Mutating a nanobody against a Hydrogenobaculum FeoA protein

The target is a FeoA family protein from unclassified Hydrogenobaculum, possibly one domain of it: MRLVEATQDKELKIKGYVVKGHNENPGWKRKLISMGIVPGVSVKILRKDDRNMILKVYNSRISICNCLADKVEVE

The starting nanobody, numbered sequentially along its chain: QVQLVESGGGLVQAGGSLRLSCAASGFTASNYDMYWYRQAPGKEREWVAAILGGDDSTEYADSVKGRFTISRDNAKNTVYLQMNSLKPEDTAVYYCYVWLGEAYWGQGTQVTVSA

All structures and binding outcomes here are computed predictions, with no measurements behind them.

Round 1. What do G53Q, E59F and A103E do to the starting nanobody?

Prediction: Together they are predicted to boost binding, and this variant becomes the working design. In CDR2, Phe59 trades a salt bridge with target Arg30 for packing against the helix bearing Arg30, Ile33 and Ser34. Gln53 keeps the backbone hydrogen bond to target Asn25 and also reaches Glu24. In CDR3, Glu103 pairs with target Lys13, where alanine has no lasting contact. Any of the three could contribute.

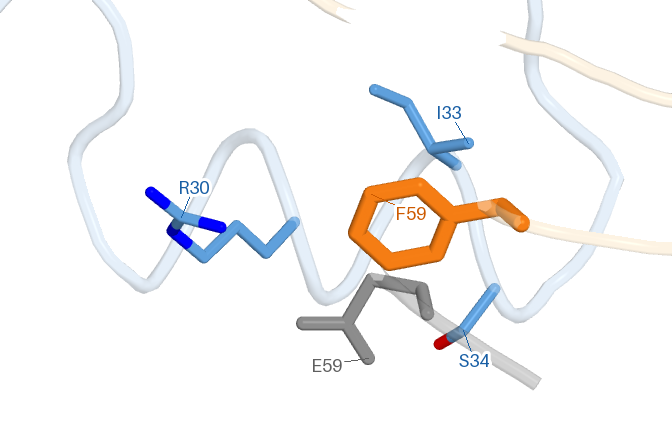
E59F beside target Arg30, Ile33 and Ser34, with the old side chain gray, the new one orange and target residues blue. Dashes in these pictures mark polar contacts in a single prediction; only those that persist from model to model count as bonds in the text.

Round 2. How does the working design respond to L52F and W99Y?

Prediction: It is predicted to bind more weakly, so neither mutation stays. Phe52 adds target Lys29 and Arg30 to leucine's contacts with Asn25 and Ile33. Tyr99 still rests against target Lys15 but lacks tryptophan's hydrogen bond to its backbone. Despite some new contacts elsewhere, binder Tyr35 and Trp47 lose target Val38 and Gly36, respectively, suggesting a disturbed fit.

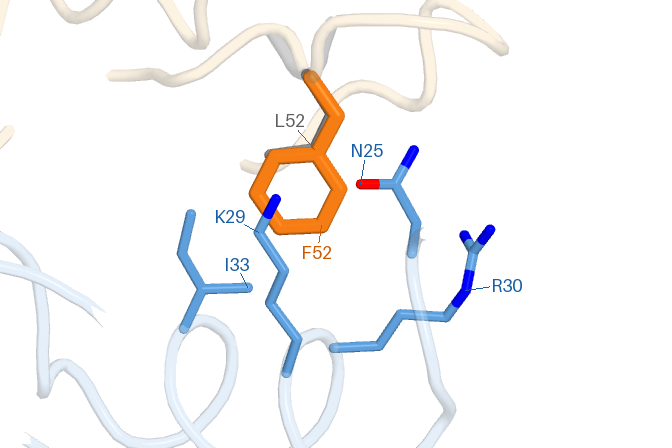
L52F beside target Asn25, Lys29, Arg30 and Ile33.

Round 3. What follows from S57N, Y97W and W99S?

Prediction: The set is predicted to be neutral and is not adopted. Asn57 loses serine's hydrogen bond to target Arg30, Trp97 keeps target Pro39 but loses Gly40, and Ser99 lets go of target Lys15. The contacts do not explain why these losses are tolerated, though the binder's Trp99 may be dispensable.

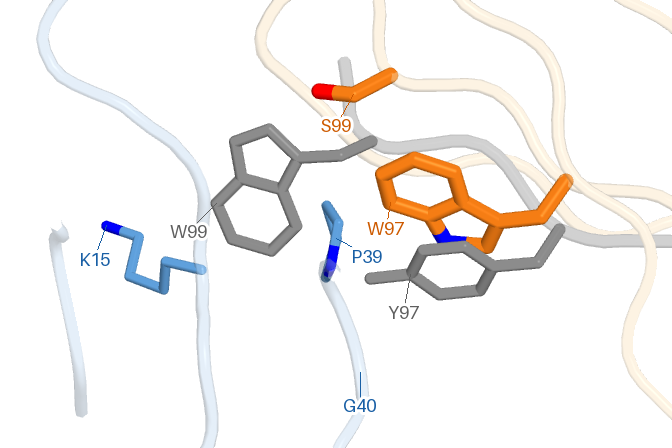
Y97W and W99S with target Lys15, Pro39 and Gly40.

Round 4. What is the effect of L52T with F59I?

Prediction: The pair is predicted to stabilize the complex and joins the working design. Thr52 keeps target Asn25 but leaves Ile33, while Ile59 keeps target Ile33 and Ser34 but leaves Arg30. Binder Asp55 also loses a salt bridge with that arginine. These are all losses, so the contacts do not account for the gain.

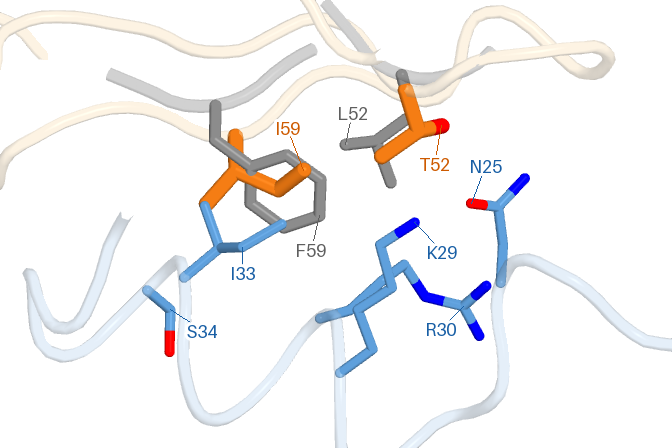
F59I and L52T near target Asn25, Arg30, Ile33 and Ser34.

Round 5. How do T52N, S57N and W99F fare?

Prediction: They are predicted to be strongly deleterious and are dropped. Asn52 meets target Asn25 as threonine does, and Phe99 takes tryptophan's place against target Lys15. Asn57 even turns a marginal contact with target Arg30 into packing and a hydrogen bond. Nothing here explains so large a decline.

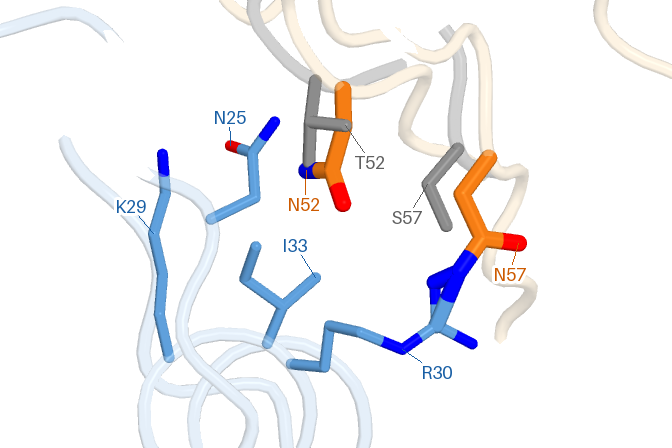
T52N and S57N with target Asn25, Lys29, Arg30 and Ile33.

Round 6. What happens with I59H and W99Y?

Prediction: They are predicted to diminish binding sharply, and the working design stands. His59 shifts its packing from target Ile33 and Ser34 to Arg30 and Ile33, while Tyr99 retains target Lys15. Binder Gln53 swaps its hydrogen bond from target Asn25 to Glu24, and binder Thr52 and Asp55 gain polar contacts. A polar ring may suit the target's hydrophobic Ile33 poorly, but the two mutations cannot be separated.

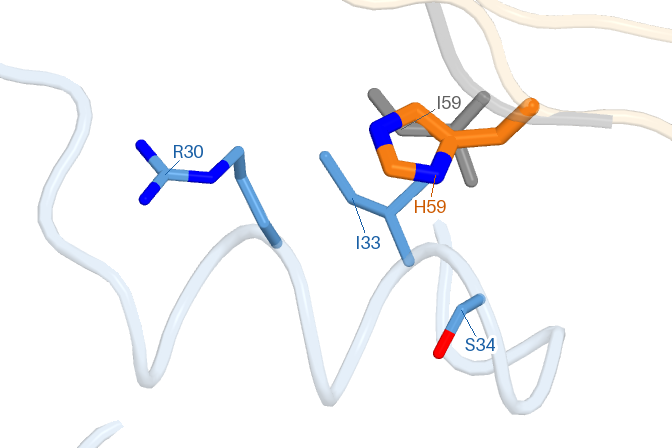
I59H beside target Arg30, Ile33 and Ser34.

Round 7. What comes of A50K, I59A and Y97R?

Prediction: They are predicted to destabilize the complex severely and are discarded. No reliable binding arrangement emerges, so the new contacts are unknown. Beforehand, binder Ala50 grazes target Ile33, binder Ile59 covers it, and binder Tyr97 lies on target Pro39 and Gly40, hydrogen bonding to the glycine's backbone. Adding two positive charges at these uncharged surfaces while trimming a hydrophobic side chain plausibly spoils the fit.

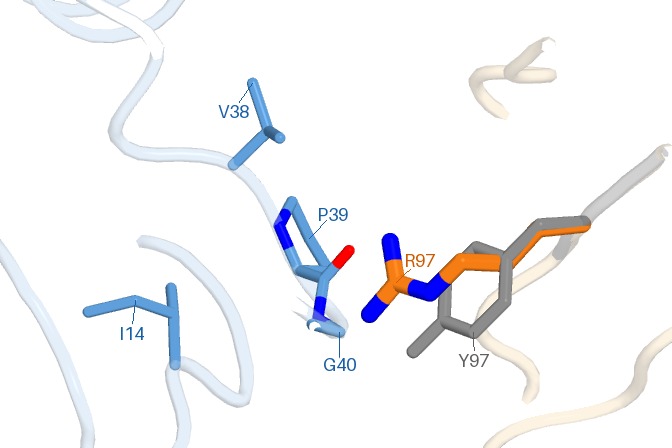
Y97R laid onto the earlier design's pose, with target Ile14, Val38, Pro39 and Gly40.

Round 8. What does D33S do alone?

Prediction: The variant is predicted to bind far more weakly, so Asp33 stays. This CDR1 aspartate forms a salt bridge with target Lys29, and with serine the nanobody cannot be placed with confidence. Because the mutation stands alone, the charge pair is a likely anchor that a neutral hydroxyl cannot replace.

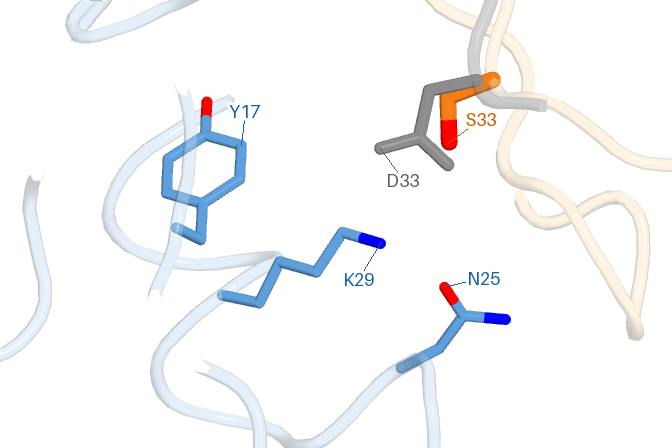
D33S laid onto the earlier design's pose, with target Tyr17, Asn25 and Lys29.

Round 9. What does W99P do alone?

Prediction: It is predicted to be beneficial and enters the working design. Trp99 leans on target Lys15, whereas Pro99 sits against target Pro39, which binder Tyr35 and Tyr97 also contact. The compact ring may complete this nonpolar cluster, or its restricted backbone may steady CDR3.

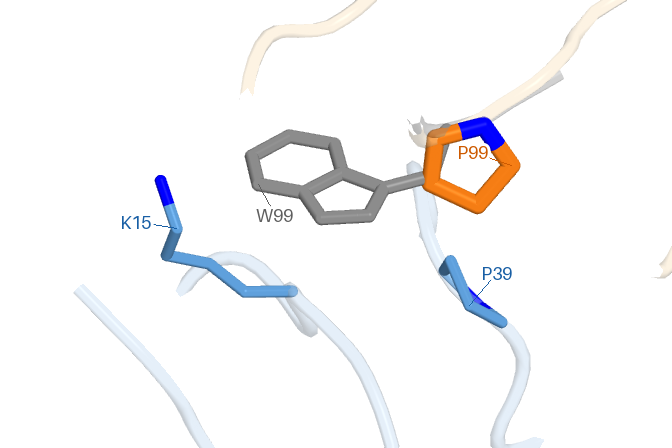
W99P with target Lys15 and Pro39.

Round 10. How do Y35Q, S57A and I59L affect the complex?

Prediction: They are predicted to destabilize it greatly and are set aside, with no dependable pose to inspect. Gln35 removes the aromatic ring that covers target Val38 and Pro39, Ala57 removes the hydroxyl that bonds to target Arg30, and Leu59 changes the branching beside target Ile33 and Ser34. Any of these could matter.

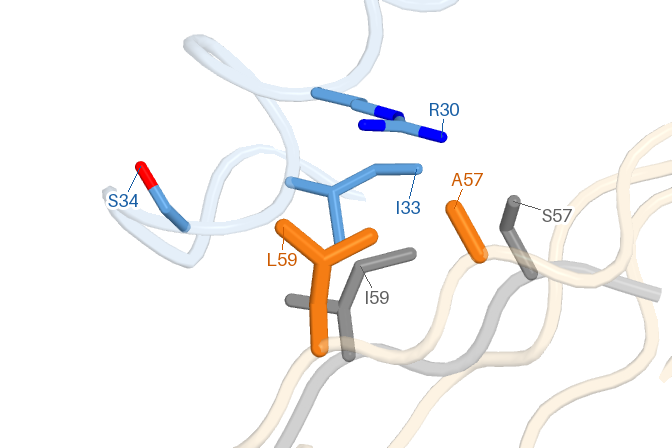
I59L and S57A near target Arg30, Ile33 and Ser34.

Round 11. What results from A50L with E103T?

Prediction: The pair is predicted to diminish binding greatly and is not kept. Leu50 makes fuller contact with target Ile33 than alanine does. Thr103 gives up glutamate's packing and salt bridge with target Lys13, while also removing a negative charge near target Glu75. The lost bridge may outweigh the relief from repulsion, or leucine may crowd its site.

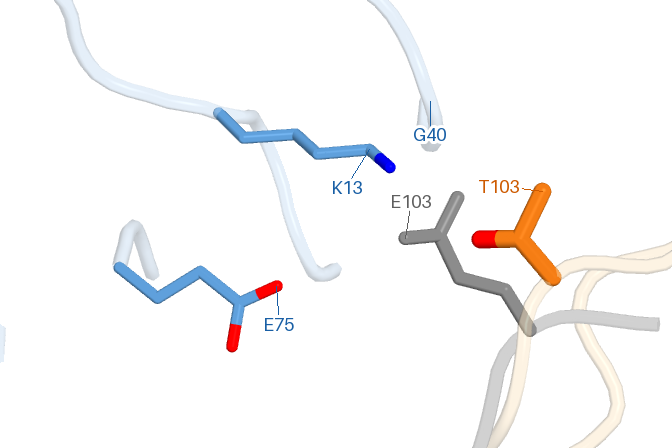
E103T with target Lys13, Gly40 and Glu75.

Round 12. Where do T52S and D55N lead?

Prediction: The variant is predicted to bind much more weakly, and the working design is unchanged. Binder Thr52 and Asp55 both press against target Asn25, with the aspartate also hydrogen bonding to it. Their replacements only brush it, and binder Trp47 loses target Gly36. These chemically conservative mutations appear to loosen CDR2's hold on the target's Asn25 loop.

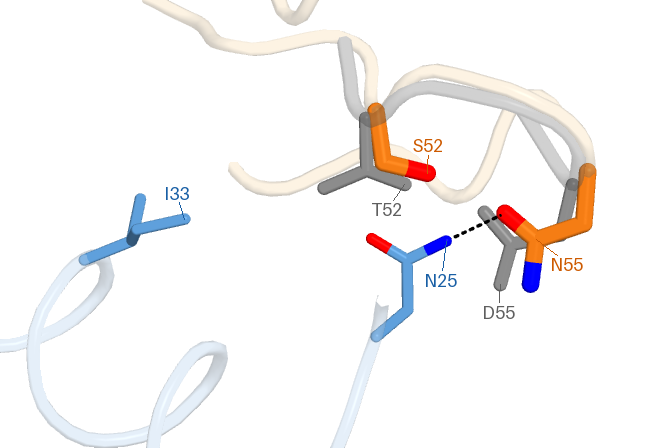
T52S and D55N beside target Asn25 and Ile33.

Round 13. What about D55E, Y97R and G101A?

Prediction: They are predicted to be deleterious and are left behind. Glu55 keeps aspartate's charge but loses target Asn25, suggesting that length matters here. Arg97 holds target Pro39 without Gly40, and Ala101 loses glycine's faint contact with target Lys15. Binder Tyr37 also moves its packing from target Val41 to Val38.

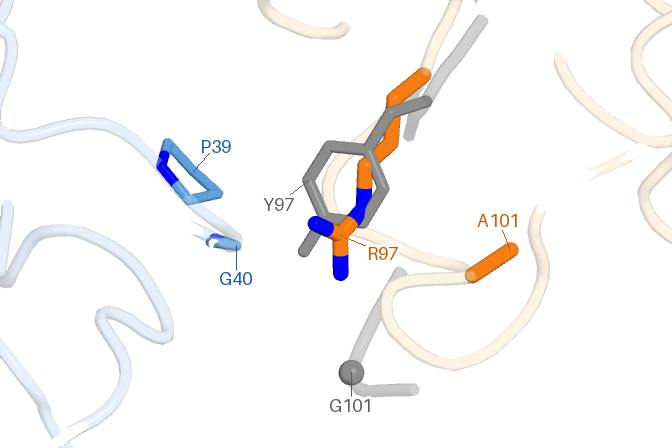
Y97R and G101A with target Pro39 and Gly40.

Round 14. How does the nanobody respond to Y35L and T52I?

Prediction: The pair is predicted to destabilize the complex severely, so neither is retained. Leu35 reaches target Val38 but no longer Pro39, and Ile52 contacts target Ile33 instead of Asn25. The whole nanobody shifts, and its Tyr37, Gln53 and Asp55 lose interactions with target Val41, Glu24 and Asn25, respectively. The altered shapes seem to disturb its seating well beyond the mutated sites.

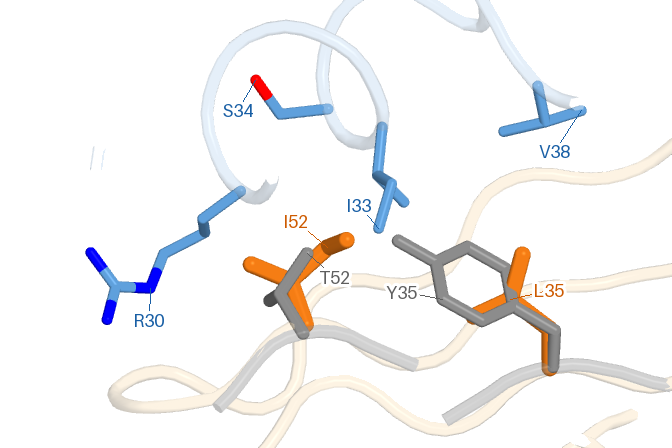
T52I and Y35L, with the old binder laid onto the new pose, near target Arg30, Ile33, Ser34 and Val38.

Round 15. What do Y35N and I59M bring?

Prediction: They are predicted to be highly deleterious and are dropped, with no trustworthy pose. Asparagine is probably too short and polar to replace tyrosine over target Val38 and Pro39, though flexible methionine may also fit target Ile33 and Ser34 less well than isoleucine. As in rounds 10 and 14, the binder's Tyr35 is implicated without being isolated.

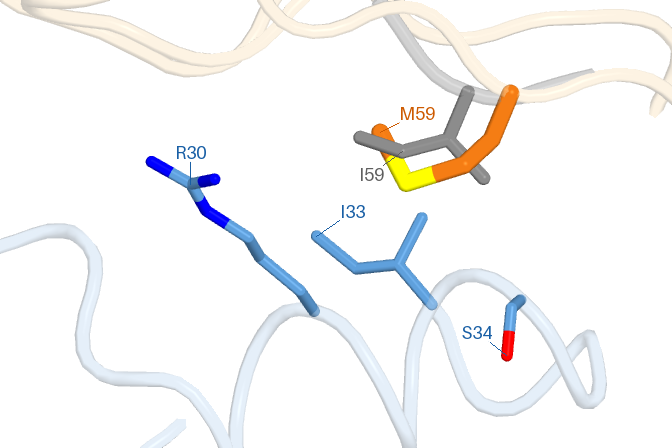
I59M beside target Arg30, Ile33 and Ser34.

Round 16. What is the effect of D33W?

Prediction: It is predicted to diminish binding drastically, and Asp33 remains. Tryptophan cannot form the salt bridge with target Lys29, and the nanobody's placement becomes uncertain. Since small serine and bulky tryptophan fare alike, the missing negative charge is the simplest explanation.

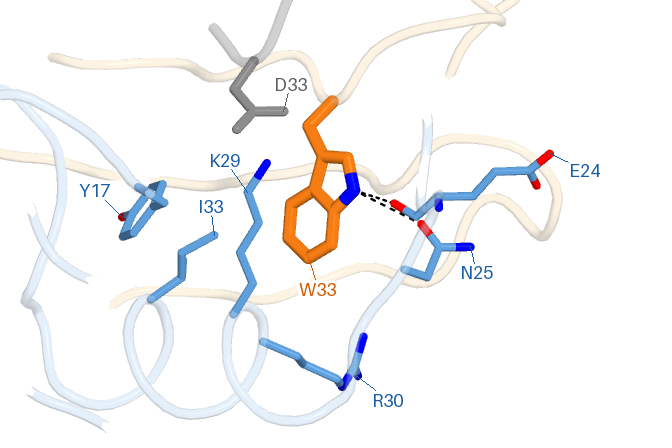
D33W among target Tyr17, Asn25, Lys29 and Ile33.

Round 17. How do A50W and I59F fare together?

Prediction: The variant is predicted to bind far more weakly and is discarded, without a credible pose. Binder Ala50 and Ile59 both adjoin target Ile33, so two large rings may overfill that space. Phe59 is accommodated in round 1, which casts more suspicion on Trp50 or on the pairing.

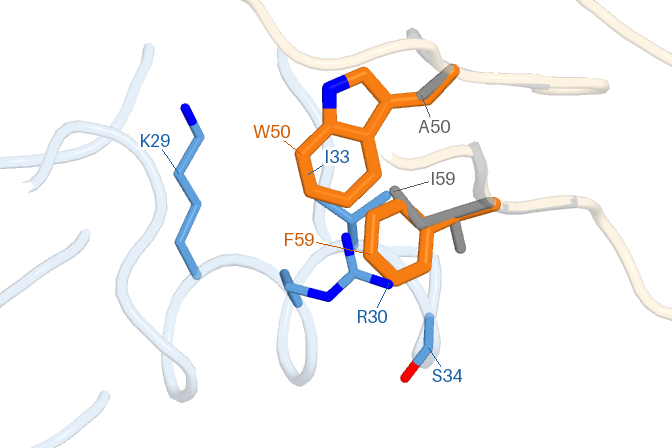
I59F and A50W laid onto the earlier design's pose, with target Lys29, Arg30, Ile33 and Ser34.

Round 18. What follows from T52L, I59F and L100I?

Prediction: The variant is predicted to bind more tightly and becomes the working design. Leu52 keeps target Asn25 and regains Ile33, while Phe59 keeps target Ile33 and exchanges Ser34 for Arg30. Binder Asp55 recovers its salt bridge with that arginine. Binder residue 100 has no lasting target contact before or after. This reverses round 4, yet both steps are favored, so Pro99 or Ile100 may change the balance. The contacts cannot settle it.

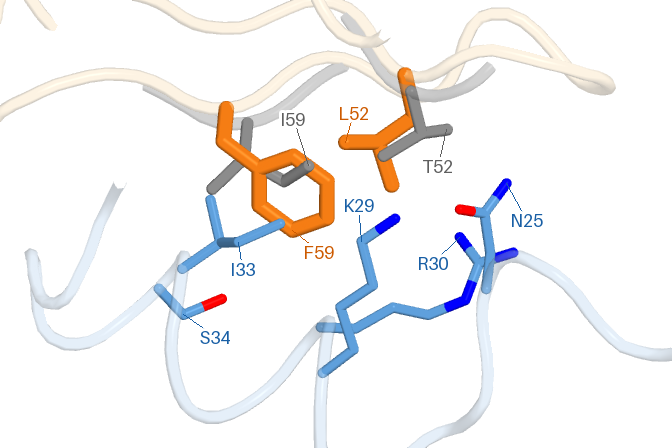
I59F and T52L near target Asn25, Arg30, Ile33 and Ser34.

Round 19. What does F59Y do?

Prediction: It is predicted to be neutral, so Phe59 stays. Tyrosine preserves the packing against target Arg30 and Ile33 and adds a hydrogen bond to the arginine, but binder Asp55 loses its hydrogen bond to target Asn25. The two effects may cancel.

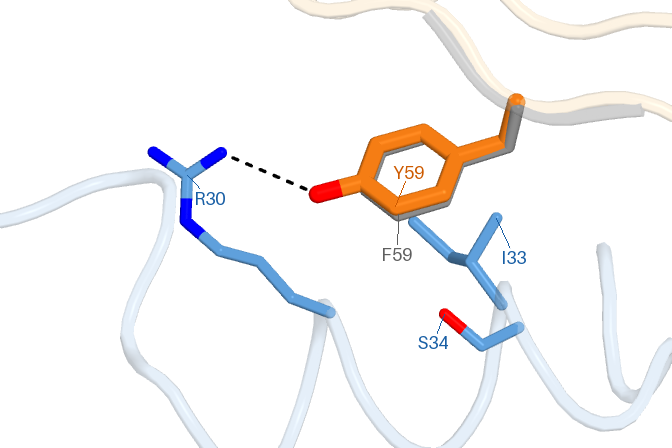
F59Y beside target Arg30, Ile33 and Ser34.

The best design overall comes from round 18 and carries G53Q, E59F, W99P, L100I and A103E. Its interface is modelled with confidence, and it is predicted to bind far more tightly than the starting nanobody.

Its sequence: QVQLVESGGGLVQAGGSLRLSCAASGFTASNYDMYWYRQAPGKEREWVAAILQGDDSTFYADSVKGRFTISRDNAKNTVYLQMNSLKPEDTAVYYCYVPIGEEYWGQGTQVTVSA

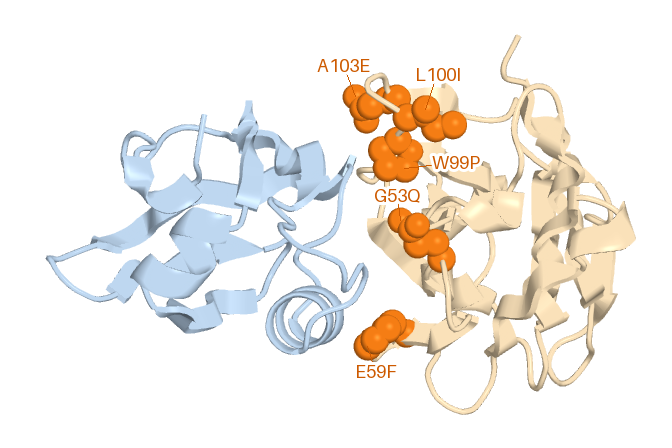
The whole final complex, with the target pale blue, the binder pale orange and side chains that differ from the start as orange spheres.

Against this target, the predictions favor acidic side chains facing its basic ones. The clearest case is binder Asp33 opposite target Lys29. Binder Asp55 and Glu103 pair with target Arg30 and Lys13, respectively, although their support comes from combined mutations. Binder Gln53 and Asp55 also hydrogen bond to target Asn25, and designs that loosen the hold on that residue fare poorly.

Around target Ile33, the predictions favor hydrophobic cover from binder Trp47, Leu52 and Phe59. Tyr59 does about as well, and Thr52 with Ile59 is favored in an earlier background. The target's stretch from Val38 to Val41 is best served by rings: binder Tyr35, Tyr37 and Tyr97, together with Pro99, whose predicted benefit is seen in isolation.

The predictions argue most directly against removing the binder's charge at 33. Less certainly, because the mutations come in groups, they disfavor bulk at binder position 50, loss of the ring at 35, replacement of Asp55 or Glu103, and arginine at 97.